# Minibinder design against a Bacteroidota SRPBCC domain-containing protein

Target sequence: MQQENYTATLLVDKTPEEVYNAINNVTGWWSTDFKGASQNAGDEFEVRFGDVHYSRHQLMETAPNQKVVWLVTDSQLNFLKDKTEWNGTINSFEIIPQAGKTQVLFTHHGLTPQIECFNSCTKGWNFYIDSLQQLITTGKGQPNQL

Starting binder: SPEEALLRKLERMLRAFQRAVATLSNDPEPINETDRRLRQMLLNLEIVEFYFRQAGASPGLMRRLARVRREFEALYREVQAMR

Predicted structure:
């Protein structure tokens, strides 16, 4: 059965390199409660949103200026019955040059309408992908500060 | 409890936002920044409500959270009216 993963698309007047660097600057757009590293394949990082969200990620694939992939290696989503629901899911950022602009295609593989957090997590990603766009275009995102 | 501690933090944040909104001028940038922060807080409060329900928070704690949420919603409407 085909599952429709959460996706979001940005189009920005910045270079692929600027976009790549912004994505890897996780504390600039997603959460200031961050530990680890998010620059190179094999790097691991954790983020927290107060006591309600914990997730750990490993950078599985980075192709400079082209692609970033995070494997969720652990999670504790305390607002869900299934607190580890993100485990084994994958976040990918594809960076695509577009006639003088740069497109970002974000996909959370495994975040589908069938899982518990879909509604809450899509609202969260909508906000934080907009935060990433703000970081890219203005230099200042809106990371979580809960 | 962790729920009580989080609620007290949210109550402190509410007071800080009330002060920030009270000092806003007609300057678009501070208004837009405060709008973004309030939208973020409303998102967070929805998630906190699910968290409190999962943790079995008392009816009293749930009522306090509901009050905090309504106060943030009122601030958001006030800031929207400034934009």
């Amino acid at each position: 059965m085909q599952q429709e993963n959460y996706t979001a698309t940005l189009l920005v007047d910045k270079t692929p390199e600027e976009v790549y660097n912004a994505i890897n600057n996780v504390t600039g757009w997603w959460s200031t409660d961050f530990k680890g590293a998010s620059q190179n394949a094999g790097d691991e990082f954790e983020v927290r949103f107060g006591d309600v969200h914990y997730s750990r990620h490993q950078l599985m694939e980075t192709a400079p200026n082209q692609k970033v992939v995070w494997l969720v290696t652990d999670s504790q989503l305390n607002f869900l019955k299934d607190k580890t629901e993100w485990n084994g899911t994958i976040n990918s950022f594809e960076i695509i040059p577009q006639a003088g602009k740069t497109q970002v295609l974000f996909t959370h593989h495994g975040l589908t309408p069938q899982i518990e957090c879909f509604n809450s997590c899509t609202k969260g990603w909508n906000f934080y992908i907009d935060s990433l766009q703000q970081l890219i275009t203005t230099g200042k995102g809106q990371p979580n500060q809960l | 409890s962790p729920e009580e501690a989080l609620l007290r933090k949210l109550e402190r944040m509410l007071r800080a936002f009330q002060r920030a909104v009270a000092t806003l001028s007609n300057d678009p940038e501070p208004i837009n920044e405060t709008d973004r922060r309030l939208r973020q807080m409303l998102l967070n409060l929805e998630i906190v409500e699910f968290y409190f329900r999962q943790a079995g928070a008392s009816p009293g704690l749930m009522r306090r959270l509901a009050r905090v949420r309504r106060e943030f919603e009122a601030l958001y409407r006030e800031v929207q009216a400034m934009r």

All structures and binding changes here are computed predictions, not laboratory measurements.

## Trial 1: Q40K, F50Y, Q54S

With Q40K, F50Y and Q54S, the binder is predicted to bind much more weakly than the starting design, which stays the current lead. Binder Q40, on helix 2, normally hydrogen-bonds to target Y128, Q142 and P143, while F50 and Q54 rest against target F79. Lysine cannot accept hydrogen bonds as glutamine does, which may matter, but the variant has no reliable placement to inspect.

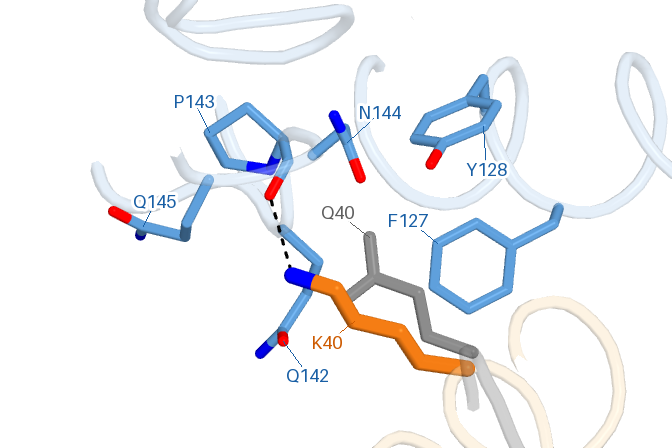
Q40K near target F127, Y128 and Q142–Q145, with the old side chain gray, the new one orange and target residues blue. Throughout, dashed lines are the polar contacts of just the one model drawn; some don't hold up in repeat predictions, and the text doesn't count them.

## Trial 2: T23R, I47L, R83L

Predicted affinity is higher with T23R, I47L and R83L, and all three enter the current lead. Binder positions 23 (helix 1) and 83 (the C-terminus) make no persistent target contact. On helix 2, L47 meets target V52 and F79 just as isoleucine did, so the contacts leave the gain unexplained.

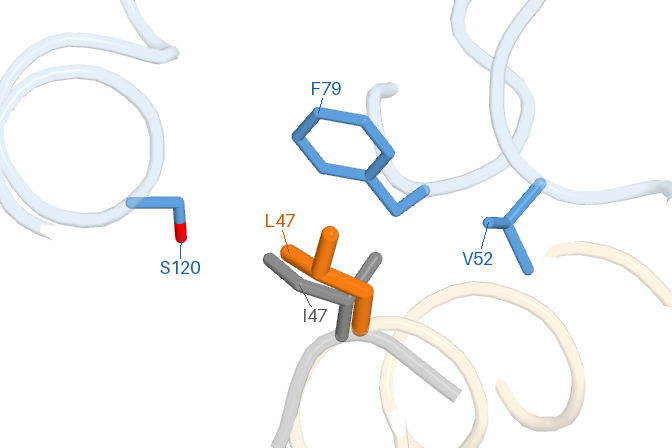
I47L beside target V52, F79 and S120.

## Trial 3: R36F, R39M, Q40R

R36F, R39M and Q40R together are expected to reduce affinity sharply. On binder helix 2, F36 gains packing against target Q134 and Q142, and M39 against target F127. R40 keeps the hydrogen bonds to target Q142 and P143 but loses the one to Y128, possibly outweighing the added packing.

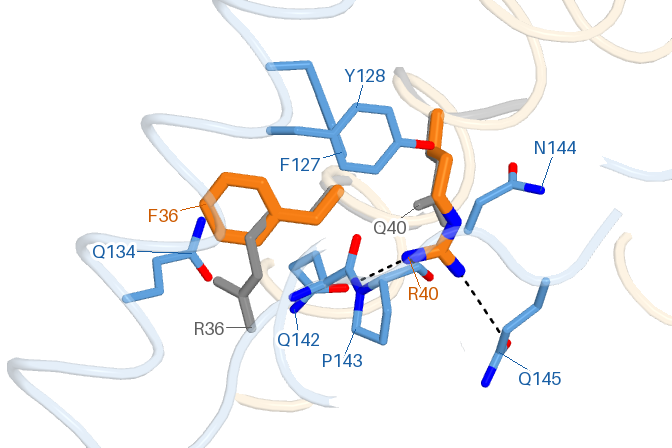
Q40R and R36F near target F127, Y128, Q134 and Q142.

## Trial 4: K9Y, Q40A, Q54L

The K9Y, Q40A, Q54L variant is a far poorer predicted binder, and its position on the target is uncertain. In the current lead, K9 on helix 1 hydrogen-bonds to the backbone of target L146, and Q54 lies against target L80 and K81. Alanine cannot reproduce the side-chain hydrogen bonds of binder Q40, though any of the three mutations could contribute.

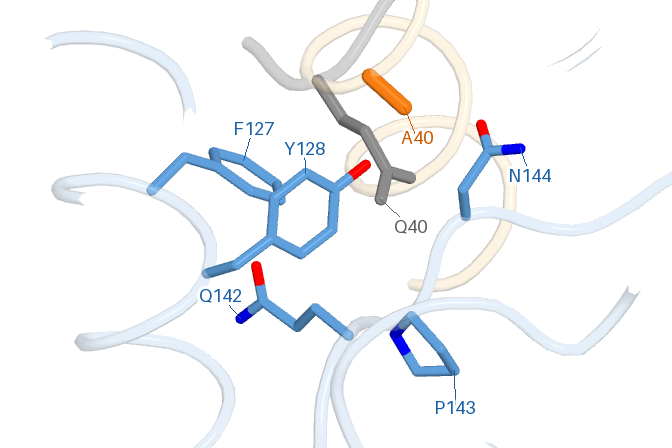
Q40A near target F127, Y128 and Q142–N144.

## Trial 5: E46I, L47R, F50A

Combining E46I, L47R and F50A gives much lower predicted affinity. The binder shifts, and I46 cannot keep the salt bridge to target K123. Binder R47 hydrogen-bonds to target S120 but leaves V52, while A50 still touches target F79. A charged side chain may be ill suited to this hydrophobic patch.

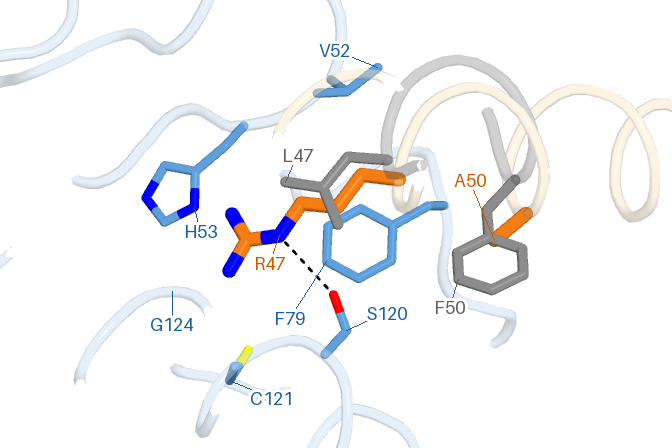
L47R and F50A near target V52, F79 and S120.

## Trial 6: F50G

F50G is expected to enhance affinity and joins the current lead. The binder's phenyl ring lay against target F79, whereas glycine only grazes target N78 and F79. Binder Q54, one turn along, now packs against that same F79. Glycine usually destabilizes helices, but removing the ring may let this stretch settle better.

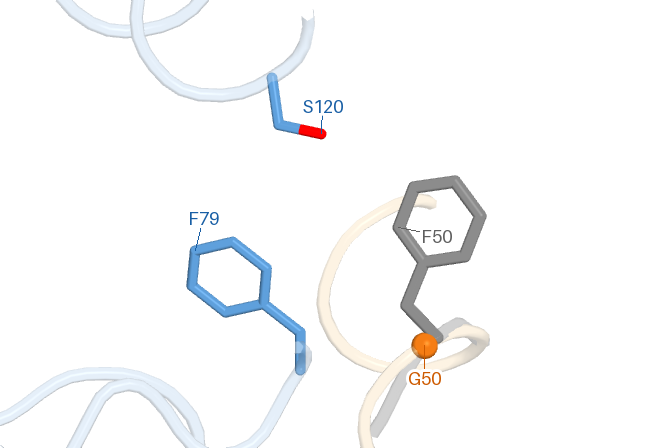
F50G beside target F79 and S120.

## Trial 7: E33H

E33H makes a poorer predicted binder. Binder E33, on helix 2, forms a salt bridge with target K140, while histidine finds no lasting partner. Losing the negative charge is the likely cost.

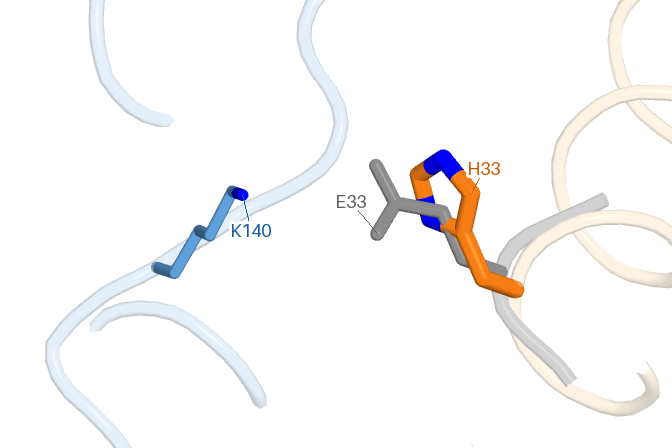
E33H beside target K140.

## Trial 8: R36Y, E46D

With R36Y and E46D, the design is predicted to bind more tightly and becomes the current lead. Binder Y36 packs against target Q134 and Q142, where arginine made only glancing contact with F127 and Q142. The shorter D46 gives up the salt bridge to target K123, and binder Q40 loses its bond to the target Q142 side chain. Neither interaction seems essential, and the gain cannot be assigned to one mutation.

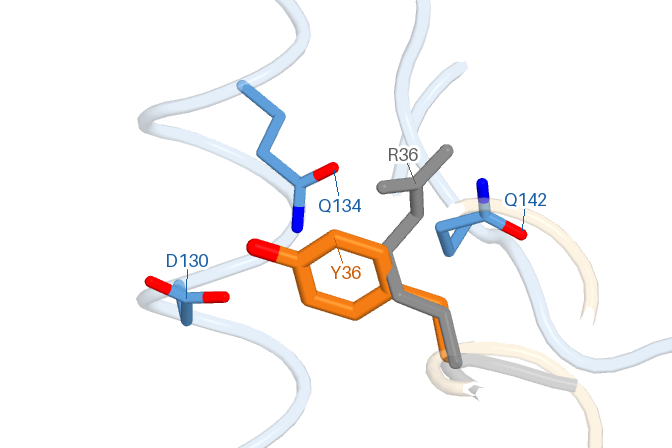
R36Y near target D130, Q134 and Q142.

## Trial 9: L43V, Q54A

The L43V, Q54A variant is expected to be a much weaker binder. Binder L43 packs against target K123 and F127, but valine only brushes G124 and F127. A54 loses target F79, L80 and K81, and binder L47 loses target V52. The shorter side chains probably leave gaps that a restored salt bridge between binder D46 and target K123 cannot offset.

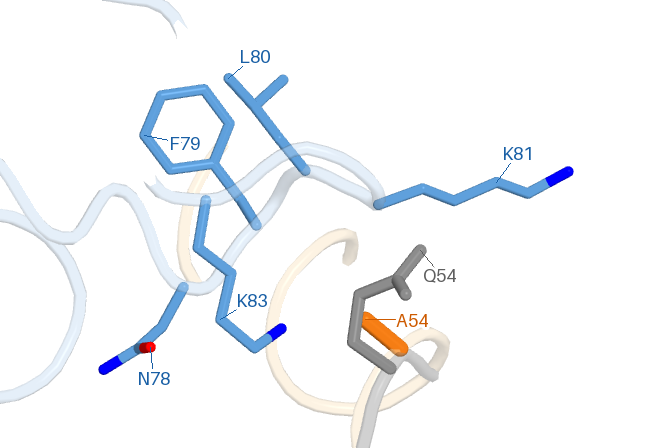
Q54A near target N78–K81 and K83.

## Trial 10: R37Y, L43E

Predicted affinity falls steeply with R37Y and L43E, and no dependable binding mode emerges. In the current lead, R37 on helix 2 lies along target Q145 and hydrogen-bonds to it. Tyrosine may disrupt that pairing, and glutamate at binder position 43 could bury a charge beside target F127.

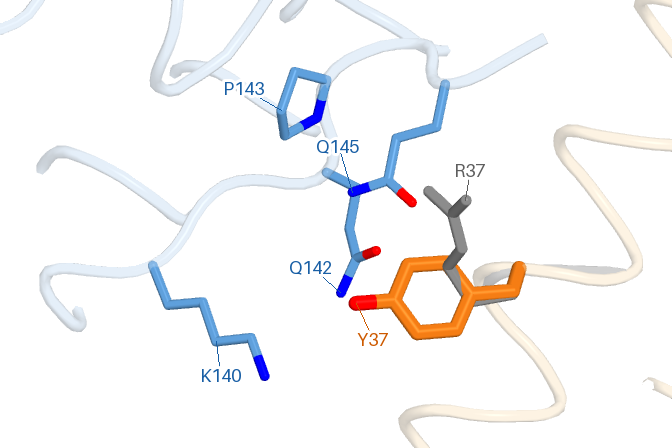
R37Y near target K140, Q142, P143 and Q145, with the variant overlaid on the earlier design's pose.

## Trial 11: E33V

E33V is expected to reduce affinity greatly. In the current lead, E33 both pairs with target K140 and hydrogen-bonds to target Q142. Valine, short and nonpolar, does neither, and a new hydrogen bond from binder Y36 to target Q134 apparently cannot compensate.

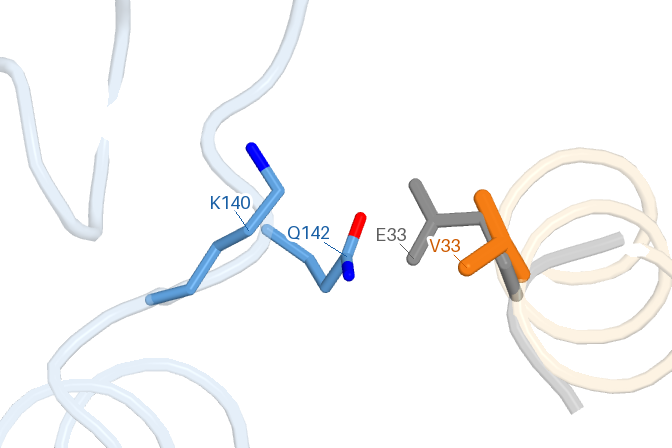
E33V beside target K140 and Q142.

## Trial 12: K9Y, R39W

K9Y with R39W yields a much poorer predicted binder, which cannot be placed reliably. Binder K9 bonds to the backbone of target L146, and R39 only skims target F127. The loss could reflect the missing lysine amine, crowding by tryptophan, or both.

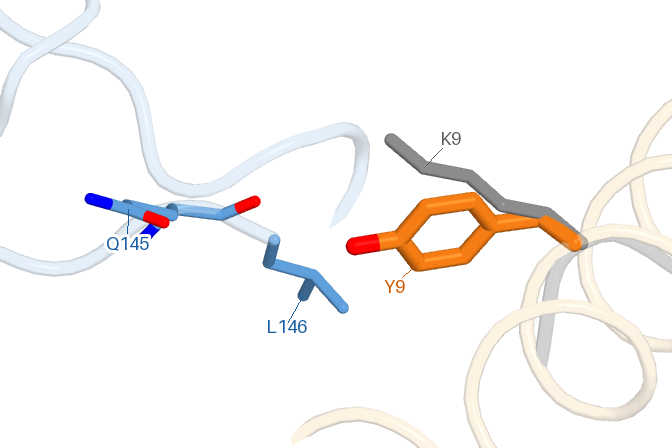
K9Y near target Q145 and L146, with the variant overlaid on the earlier design's pose.

## Trial 13: E33W

The E33W variant is predicted to bind far more weakly. Tryptophan packs against target K140, but the salt bridge and the hydrogen bond to target Q142 are gone. Together with the histidine and valine results, this suggests that binder position 33 needs a carboxylate more than bulk.

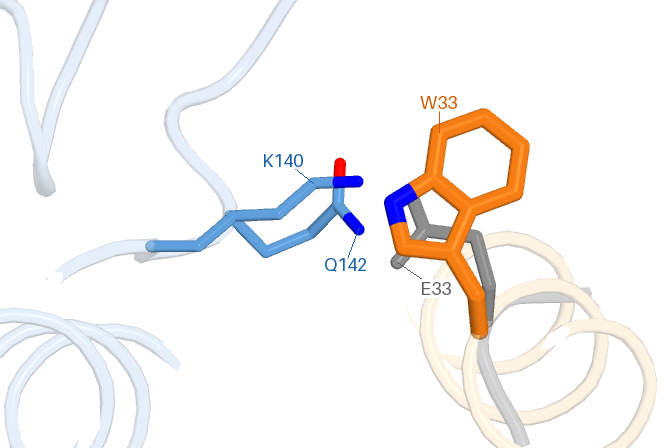
E33W beside target K140 and Q142.

## Trial 14: Y36S

Y36S leaves predicted affinity about the same, and the current lead keeps tyrosine. Serine still touches target Q142 but loses Q134. The ring therefore seems dispensable, and the gain in trial 8 may owe more to removing binder R36 or to E46D.

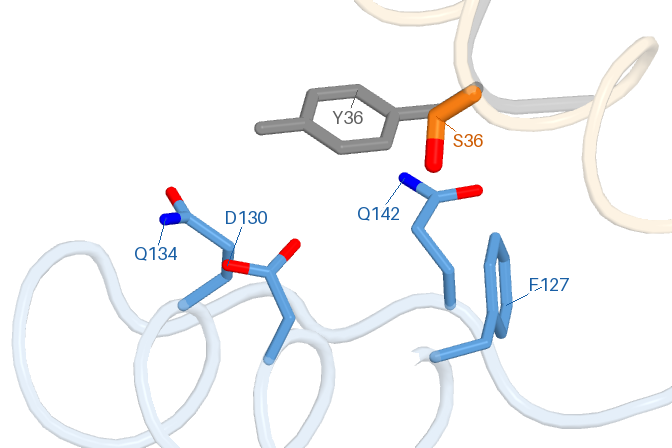
Y36S near target F127, D130, Q134 and Q142.

## Trial 15: P2R, Q40Y

Predicted affinity is much lower with P2R and Q40Y. Binder position 2, on helix 1, hardly reaches target D51 either way. Y40 packs broadly and hydrogen-bonds to target N144, but forfeits glutamine's bonds to target Y128, Q142 and P143. Binder K9 and N44 also lose their bonds to target L146 and N144, respectively, suggesting that the ring disturbs the surrounding polar network.

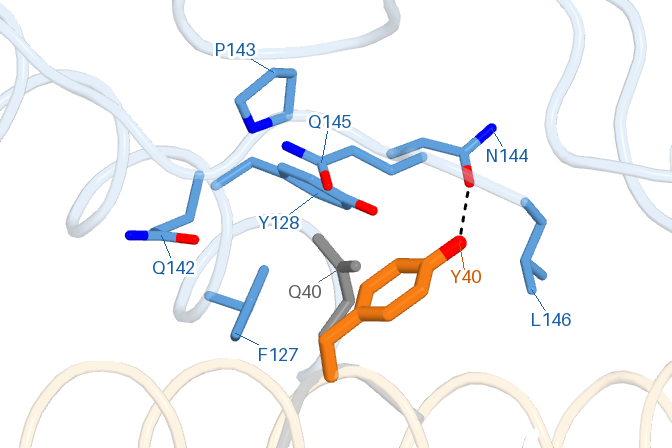
Q40Y near target F127, Y128 and Q142–L146.

## Trial 16: L6M, K9E, Y51H

L6M, K9E and Y51H are expected to make a far weaker binder. The binder docks differently, with M6 against target Q58, M60 and L71, and E9 paired with target R56. Binder Y51 sat against target D51, V52 and N78, whereas H51 meets target M60. Reversing the charge at binder position 9 or shrinking the ring at 51 may undermine the original arrangement.

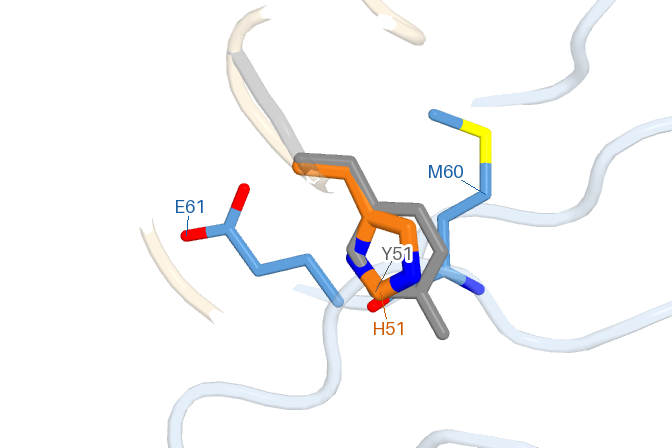
Y51H near target M60 and E61, with the old binder overlaid on the new pose.

## Trial 17: L47I

Reverting with L47I lowers predicted affinity. Both side chains contact target V52 and F79, and binder Y51 even gains contact with target F79, so the contacts do not explain the drop. Leucine's shape or greater helix propensity may be responsible, and the result suggests that I47L helped in trial 2.

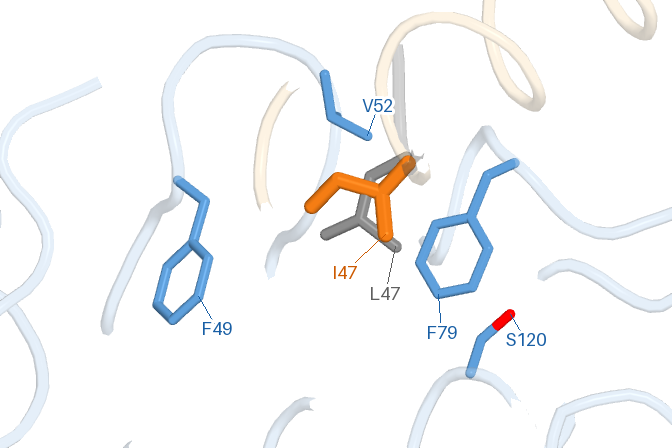
L47I near target F49, V52, F79 and S120.

## Trial 18: L10A

L10A is expected to reduce affinity. Binder L10, on helix 1, has only a marginal contact with target L146, which alanine loses. Leucine might also help hold the binder's helices together.

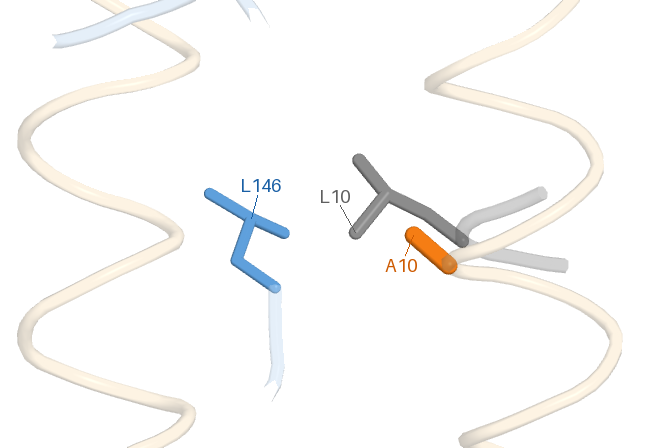
L10A beside target L146.

## Final design and target preferences

The best design comes from trial 8 and carries T23R, R36Y, E46D, I47L, F50G and R83L. It has a confidently modelled interface and is predicted to bind much more tightly than the starting design.

Final binder: SPEEALLRKLERMLRAFQRAVARLSNDPEPINETDYRLRQMLLNLDLVEGYFRQAGASPGLMRRLARVRREFEALYREVQAML

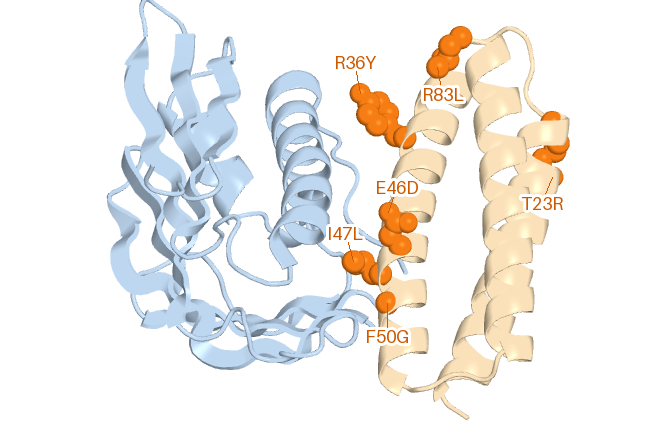
The final complex, with the target pale blue, the binder pale orange and side chains that differ from the start as orange spheres.

The predictions favor a binder whose helix 2 makes precise polar contacts with the target's C-terminal loop. Binder E33 pairs with target K140, and Q40 hydrogen-bonds to target Y128 and the backbone of Q142 and P143. Binder R37, N44 and K9 bond to target Q145, N144 and L146, respectively. Single mutations support E33; Q40, R37 and K9 are changed only in combinations, and N44 is untested.

Further along, the predictions favor leucine at binder position 47 against target V52 and F79, with glycine preferred to phenylalanine at 50. Binder L43 covers target F127, Y51 meets target V52 and N78, and Q54 lies along target F79–K81. On helix 1, leucine is preferred to alanine at 10. Binder position 36 accepts tyrosine or serine, and the salt bridge from 46 appears optional.

The predictions disfavor removing the acid at binder position 33 and, less certainly, replacing Q40 or K9, shortening L43 or Q54, or putting a charge at 43 or 47. Extra packing does not appear to make up for lost polar bonds.